Nanobody binding to a bacterial DUF2249 domain

The starting design is a 125-residue nanobody that sits against a helix and the neighbouring N-terminal strand of its target, a bacterial DUF2249 domain-containing protein. All structures and binding effects here come from computation, not measurement.

Target sequence: MEVDVRDVEPKDRLETILGAYRVLRAGATLRLTVDHDPSCMYYMLSATEPEGSFTFRKVDDGPEVWSAEVTRR

Starting nanobody: QVQLQESGGGTVQPGGSLKLSCSAAPEDISSFSNMGWFRQAPGQEREFVAGIYVRGNVTYYADSVKGRFTISRDNAMNAVYLQMNSVKAEDTAVYYCAAAFFGSDSSGSDWYQYWGQGTQVTVSS

This is the structural model for those sequences.
């Protein structure tokens, strides 16, 4: 599943990402495209989701494209 | 009490098109964070099809339907739609509309709190 939030207002990004993340089956992956370092999304998910319930991997490190993969365990 | 009602199901030929509708009452759909469509074929687990962040315009799709199905909303009609194009035999299922509030409890439960009764879509030649 792929979600691009670069055109999403910052205040709406968490609810958008959580909506997509929480429909994932175990072992499924969400690919996020963002406009800055995706580490912020890792910290936000870590604060809202149970410890160890997902894995997070940066895919593109910028400066032109920033993306990450979130895999639901 | 939120009630979701699907409509528009039926029989369609492979390669054909069908439009599903989901109306909500008494709540405005703008009061939810996300709405979506799920489907369940006999003997299968319910699977995600398409979702929309209803306080914005962000849509997201299961890989199996991306490019063929389009989710949309109409706040004036208080409805969400699923346009199904280029349908295939594997699209045969009961289709459910669902809605969620942001901040609901997600511990061991489905974060979509409200569900319709389902509408049957059958793809057959």
């Amino acid at each position: 599943m792929e979600v691009d939030v670069r055109d999403v207002e910052p205040k709406d990004r968490l609810e958008t990402i959580l909506g997509a993340y929480r429909v994932l089956r175990a072992g499924a992956t969400l690919r996020l495209t963002v406009d800055h370092d995706p580490s912020c999304m890792y910290y936000m998910l870590s604060a809202t989701e149970p410890e160890g319930s997902f894995t997070f991997r940066k895919v593109d490190d910028g400066p032109e494209v920033w993306s990450a993969e979130v895999t639901r365990r | 009490q939120v009630q979701l009602q699907e409509s528009g199901g039926g029989t369609v030929q492979p390669g054909g098109s069908l439009k599903l509708s989901c109306s909500a009452a008494p709540e405005d759909i703008s009061s939810f964070s996300n709405m979506g469509w799920f489907r369940q074929a006999p003997g299968q687990e319910r699977e995600f099809v398409a979702g929309i962040y209803v306080r914005g315009n962000v849509t997201y799709y299961a890989d199996s339907v991306k490019g063929r199905f389009t989710i949309s909303r109409d706040n004036a009609m208080n409805a969400v739609y699923l346009q199904m194009n280029s349908v295939k035999a594997e699209d045969t299922a009961v289709y459910y509309c669902a809605a969620a509030f942001f901040g609901s409890d997600s511990s061991g439960s489905d974060w979509y709190q409200y569900w319709g009764q389902g509408t049957q879509v059958t793809v057959s030649s």

Residues are numbered sequentially along each chain, without an antibody numbering scheme. The binder's CDR3 lies along the target helix from Leu14 to Val23, while CDR1 reaches target Glu15. CDR2 spans the helix, Met1 on the strand and Val8 in the loop between them. In the binder's framework, Phe48 rests on target Met1 and Val23, and Lys66 forms a salt bridge with target Glu2. Every edit is to the binder, and each candidate is compared with the working design, the best so far.

The first candidate is p.Trp111Tyr + p.Tyr112Val, in CDR3. Trp111 lies over target Leu18, Gly19 and Arg22, and Tyr112 against Val23. Predicted binding after these edits is about the same, and the starting design stays. Tyr111 keeps only Arg22, and Val112 has no lasting contact, which suggests that neither original ring is indispensable.

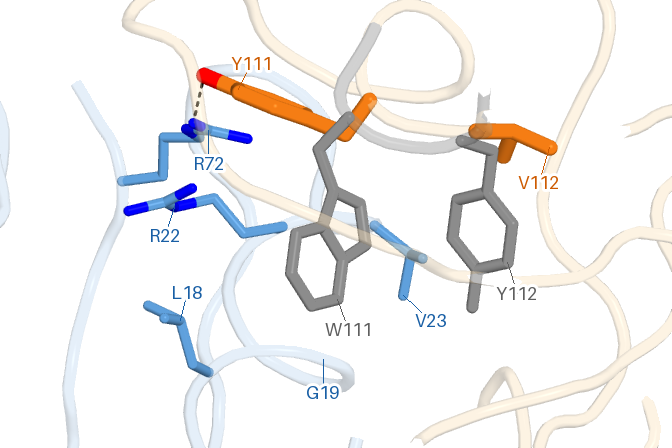
p.Trp111Tyr + p.Tyr112Val beside target Leu18, Gly19, Arg22 and Val23, with old side chains gray, new ones orange and target residues blue. Only one of the repeated predictions is pictured each time, with dashes for its possible hydrogen bonds; only those that persist from model to model count as bonds in the text.

Next is p.Arg55Leu + p.Trp111Met. Arg55, in CDR2, pairs with target Glu15, and Trp111 covers the helix. Modelled binding to the target is reduced, and the edits are dropped. No reliable pose emerges. Giving up a salt bridge and a broad ring together may be the cost, but their effects cannot be separated.

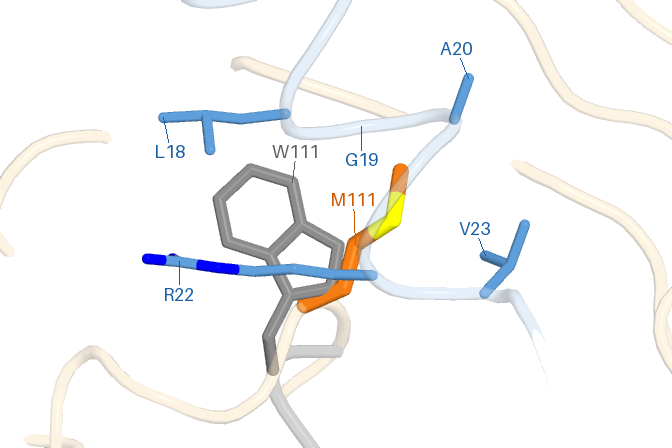
p.Trp111Met, overlaid on the earlier pose, near target Leu18, Gly19 and Arg22.

In p.Ser33Asn + p.Tyr60Trp, CDR1's Ser33 only grazes target Glu15, while CDR2's Tyr60 lies on Met1, Gly19 and Ala20. The modelled interface is plausibly far more stable, and this becomes the working design. Asn33 hydrogen-bonds to target Thr16, and Trp60 covers Met1, Val3, Thr16 and Ala20. The larger ring probably suits this mostly nonpolar patch between strand and helix, though either edit could contribute. Binder Phe38 also reaches target Val23, binder Tyr53 moves from Glu15 and Thr16 toward Val8, and binder Arg55 ends up near the like-charged Lys11.

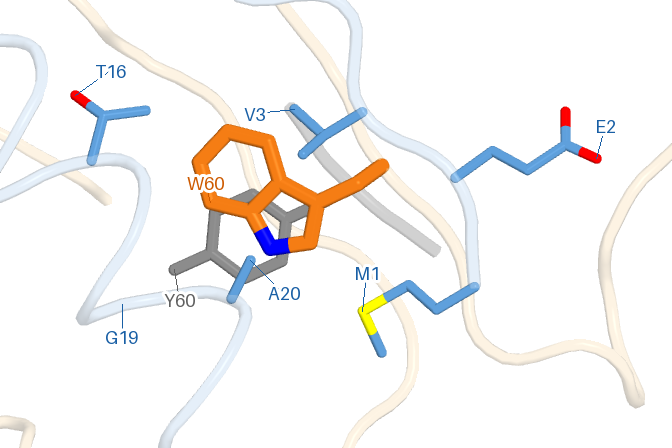
p.Tyr60Trp among target Met1, Val3, Thr16 and Ala20.

The candidate p.Tyr53Lys + p.Trp60Ser + p.Trp111Gly replaces Tyr53, which rests on target Val8 and hydrogen-bonds to Asp12, along with the tryptophans on the strand-helix patch and the helix. Binding is predicted to be much weaker, so the working design stands. The complex has no dependable pose, probably because so much aromatic surface disappears at once.

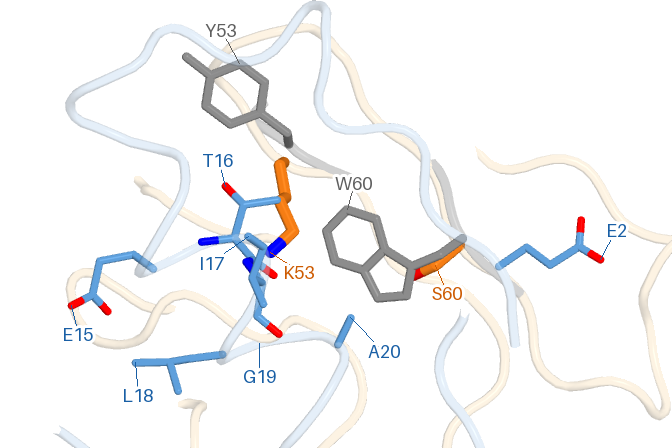
p.Tyr53Lys + p.Trp60Ser, overlaid on the earlier pose, near target Glu15, Thr16, Gly19 and Ala20.

In p.Asn34Leu + p.Ser109Thr + p.Trp111Leu, Asn34 is the CDR1 residue that initially hydrogen-bonds to the backbone of target Glu15. Ser109 has no stable contact, and Trp111 spans target Glu15, Leu18, Gly19 and Arg22. Computed binding to the target is improved, and all three edits carry forward. Leu34 settles on Thr16, Thr109 brushes Arg22, and Leu111 keeps Glu15, Leu18 and Gly19. Binder Phe102 gains target Thr16, while Asn33 loses its bond to it and Arg55 loses a salt bridge with target Asp12. Closer nonpolar packing on the helix may outweigh those polar losses.

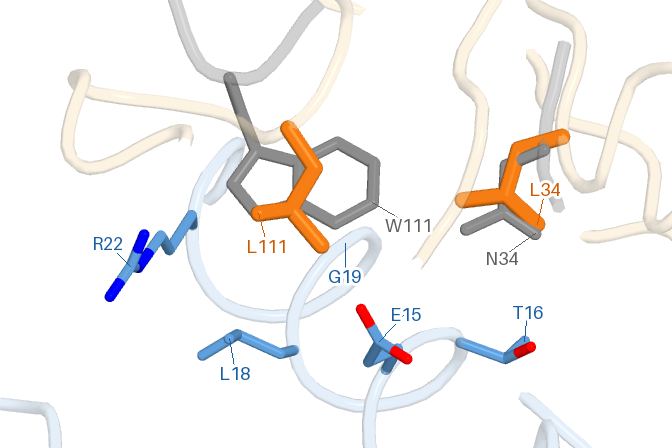
p.Trp111Leu + p.Asn34Leu against target Glu15, Thr16, Leu18 and Gly19.

The pair p.Trp60Tyr + p.Gly103Glu alters the ring on the strand-helix patch and a CDR3 glycine whose backbone hydrogen-bonds to target Glu15. The predicted interface is plausibly less stable, and neither edit is kept. The pose shifts. Tyr60 still covers the patch and bonds to the backbone of target Thr16, but Glu103 makes no lasting contact, and the binder's Phe38, Tyr53 and Val58 lose packing. An acid placed near Glu15 may be repelled, although the smaller ring could also matter.

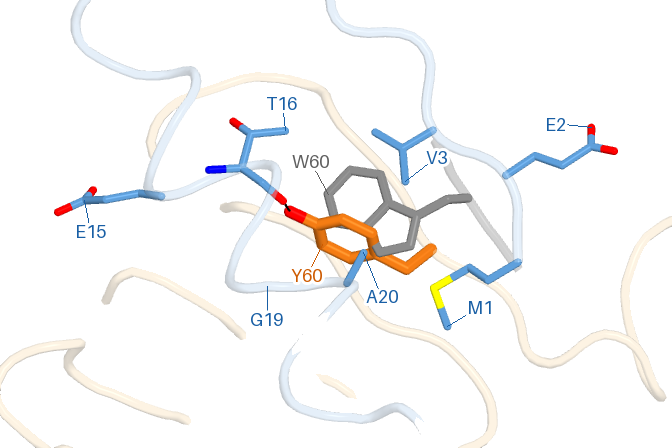
p.Trp60Tyr among target Met1, Val3, Thr16, Gly19 and Ala20.

In p.Val58Leu + p.Ser107Arg + p.Tyr112Trp, Val58 sits on target Asp7 and Val8, Ser107 has no regular partner, and Tyr112 now just skims Val23. Predicted binding is roughly the same, leaving the working design in place. Leu58 touches target Val3 and Val8. Arg107 forms a salt bridge with Glu15 and lies along Leu14, Leu18, Met44 and Thr48, while Trp112 meets Val23 and the Gly19 backbone. Losses may offset these gains, since binder Trp60 leaves Thr16, Leu111 leaves Gly19, and Gly103 loses its backbone bond.

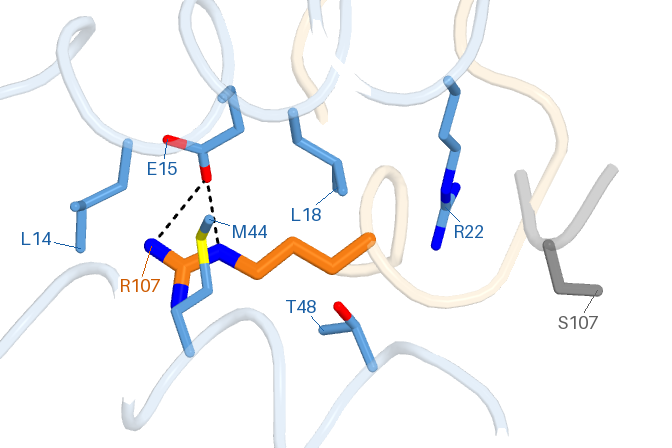
p.Ser107Arg, with the old binder overlaid on the new pose, near target Leu14, Glu15, Leu18, Met44 and Thr48.

The candidate p.Leu34Tyr + p.Trp60Tyr changes two residues that both rest on target Thr16. Modelled binding to the target is sharply reduced, and the pair is discarded. No convincing pose forms. Tyrosine may be too bulky for position 34, and position 60 loses ring surface at the same time.

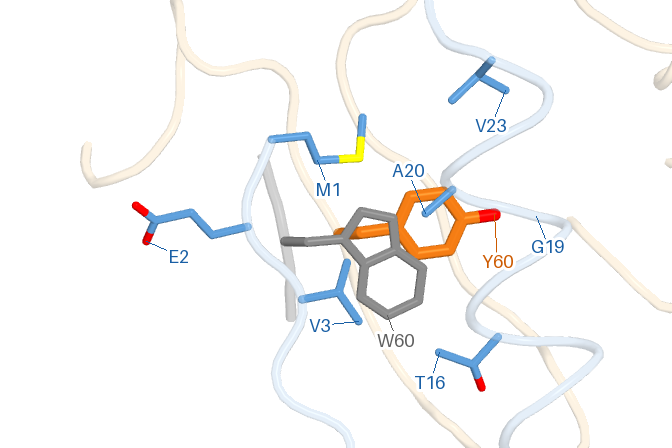
p.Trp60Tyr near target Met1, Val3, Thr16 and Ala20.

With p.Leu34Tyr + p.Phe102Tyr + p.Leu111Glu, all the replaced residues lie on the target helix: Leu34 on Thr16, Phe102 on Asp12, Glu15 and Thr16, and Leu111 on Glu15, Leu18 and Gly19. The computed interface is plausibly far less stable, and nothing carries forward. The pose is unresolved. Glu111 would put an acid beside Glu15 and the nonpolar Leu18, a likely mismatch, but the tyrosines may share the cost.

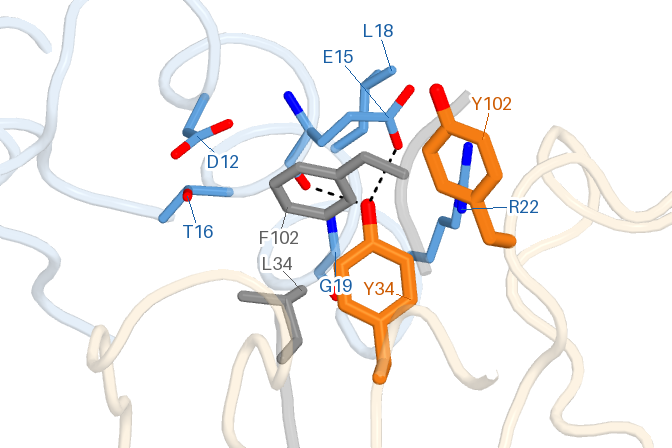
p.Leu34Tyr + p.Phe102Tyr near target Asp12, Glu15, Thr16 and Gly19.

In p.Tyr53His + p.Arg55Phe + p.Gly108Thr, Tyr53 holds target Val8 and Asp12, Arg55 is near Lys11, and Gly108 grazes Arg22. Binding is expected to be much weaker, so these edits are set aside. Without a trustworthy pose the cause is unclear, though histidine may be too short to reproduce the tyrosine's packing and hydrogen bond.

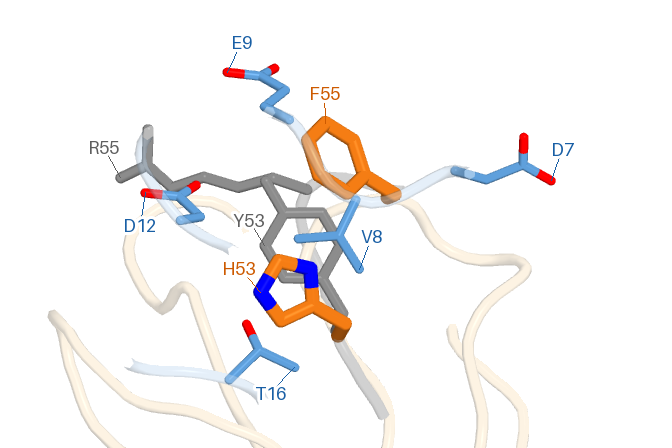
p.Tyr53His + p.Arg55Phe, overlaid on the earlier pose, near target Val8, Glu9 and Asp12.

The candidate p.Trp60Tyr + p.Thr109Leu + p.Leu111Trp alters the ring on the strand-helix patch, a light touch on target Arg22, and the leucine over Leu18 and Gly19. Predicted binding to the target is reduced, and the working design stays. Tyr60 keeps Met1, Val3 and Ala20 but misses Thr16, Leu109 finds no steady partner, and Trp111 adds Arg22. The extra bulk at 111 apparently does not make up for the other changes.

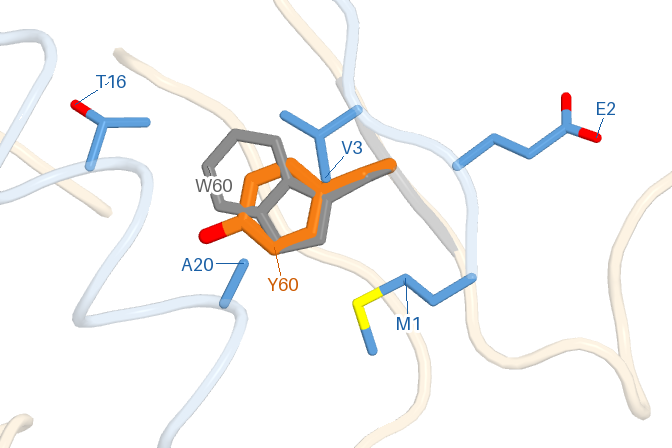
p.Trp60Tyr beside target Met1, Val3, Thr16 and Ala20.

In p.Tyr53Lys + p.Trp60Asn, the CDR2 rings on target Val8 and Asp12 and on the strand-helix patch give way to polar side chains. The modelled interface is plausibly much less stable, and the edits are rejected. No pose is well supported. Lysine could in principle pair with Asp12, but that probably cannot replace the lost aromatic packing.

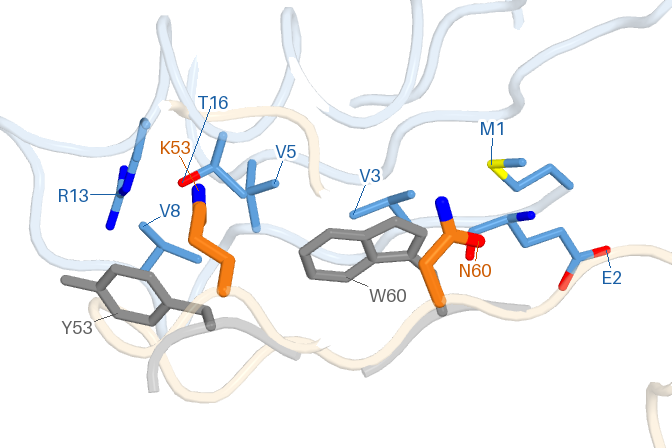
p.Trp60Asn + p.Tyr53Lys, overlaid on the earlier pose, near target Met1, Val3, Val8 and Thr16.

The pair p.Arg55His + p.Phe102Lys replaces the arginine near target Lys11 and the ring on Asp12, Glu15 and Thr16. Computed binding is essentially the same, and the pair is not adopted. His55 only brushes Asp12, and Lys102 only brushes Glu15. Binder Asn33 gains hydrogen bonds to both acids, which, with relief of the like-charge pairing, may balance the lost packing.

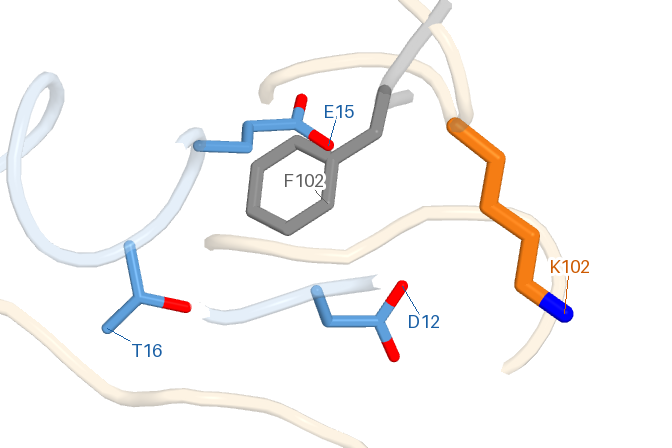
p.Phe102Lys beside target Asp12, Glu15 and Thr16.

In p.Arg55Asn + p.Val58Tyr, Arg55 again starts near target Lys11, and Val58 against Asp7 and Val8. Modelled binding to the target is greatly reduced, so neither edit stays. No reliable pose appears. Leucine fits at 58 in an earlier candidate, so a rigid tyrosine may crowd the target loop, though Asn55 cannot be ruled out.

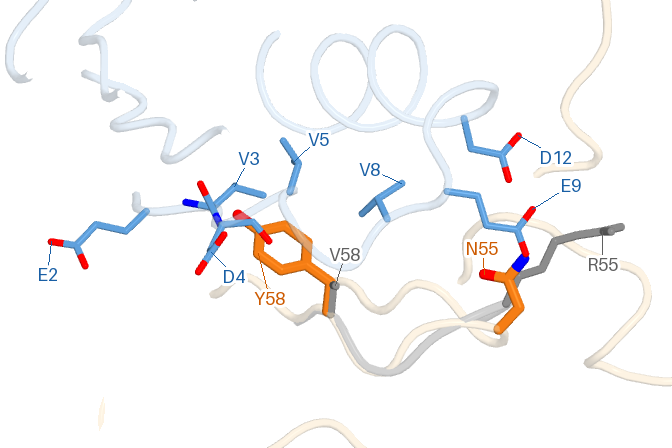
p.Val58Tyr + p.Arg55Asn, overlaid on the earlier pose, near target Val3, Val8, Glu9 and Asp12.

The candidate p.Arg55Tyr + p.Gly108Leu changes the same arginine and the glycine that skims target Arg22. The predicted interface is plausibly as stable as before, and the working design is retained. Tyr55 lies on target Glu9, binder Tyr53 bonds to that residue's backbone, and the Leu108 backbone bonds to Arg22. These contacts do not explain why there is no gain.

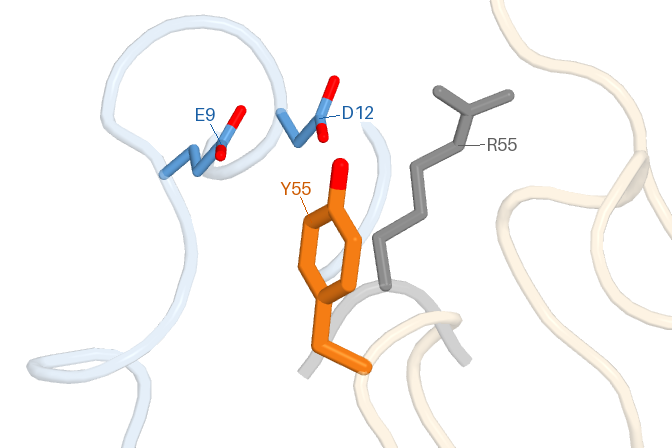
p.Arg55Tyr beside target Glu9 and Asp12.

In p.Thr109Tyr + p.Leu111Ile, Thr109 is in slight contact with target Arg22, and Leu111 covers Glu15, Leu18 and Gly19. Predicted binding is stronger, and this becomes the working design. Tyr109 lies against Arg22, bonds to it through the backbone, and hydrogen-bonds to target Glu49. Ile111 keeps Leu18 and Gly19. Tyrosine plausibly suits this spot because its ring can lean on arginine while its hydroxyl reaches an acid, though the isoleucine may also help.

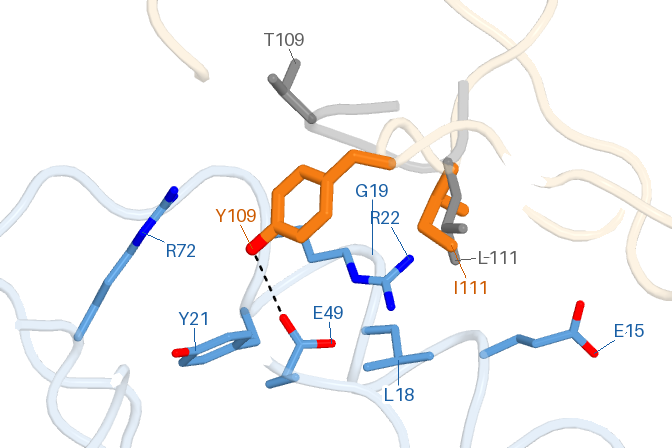
p.Leu111Ile + p.Thr109Tyr among target Leu18, Gly19, Arg22 and Glu49.

The pair p.Trp60Tyr + p.Phe102Tyr changes the rings on the strand-helix patch and on target Asp12, Glu15 and Thr16. Computed binding to the target is much reduced, and both edits are dropped. Tyr60 retains only Val3 and Ala20, Tyr102 merely grazes Lys11, Asp12 and Glu15, and binder Tyr109 loses its bond to Glu49. Looser packing at both edited sites is the likely reason.

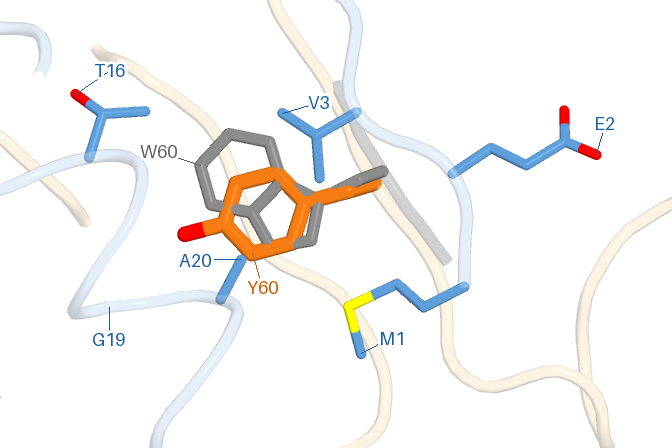
p.Trp60Tyr near target Met1, Val3, Thr16 and Ala20.

The best design overall carries p.Ser33Asn + p.Asn34Leu + p.Tyr60Trp + p.Ser109Tyr + p.Trp111Ile. It has a confidently modelled interface and is predicted to bind far better than the starting design.

Final nanobody: QVQLQESGGGTVQPGGSLKLSCSAAPEDISSFNLMGWFRQAPGQEREFVAGIYVRGNVTWYADSVKGRFTISRDNAMNAVYLQMNSVKAEDTAVYYCAAAFFGSDSSGYDIYQYWGQGTQVTVSS

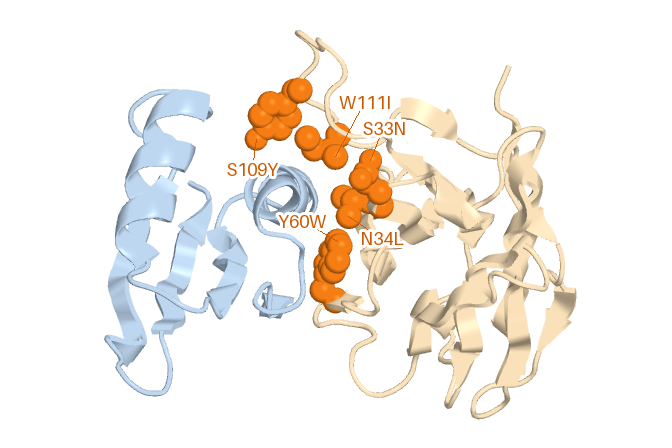
The whole final complex, with the target pale blue, the binder pale orange and side chains that differ from the start as orange spheres.

For this target, the predictions favor a large aromatic at binder position 60, bridging target Met1 and Val3 to Thr16 and Ala20. Every candidate that gives up Trp60 fares worse, although always with other edits alongside. Along the helix they favor leucine at 34 on Thr16, a branched nonpolar residue at 111 over Leu18 and Gly19, and tyrosine at 109 reaching Arg22 and Glu49. Tyr53 and a modest aliphatic at 58 suit the target loop around Val8, with Tyr53 also bonding to Asp12. Binder Gly103 supplies a backbone bond to Glu15, and the framework supports the site through Phe38 and Phe48 on Val23, Asp63 on the Met1 backbone and Lys66 on Glu2.

Positions 55 and 112 tolerate some substitutions, and Phe102 gives way to lysine in one pairing without predicted loss. The predictions, all from combined edits, disfavor small or polar residues at 60, lysine or histidine at 53, tyrosine at 34, 58 or 102, and acids at 103 or 111 near target Glu15.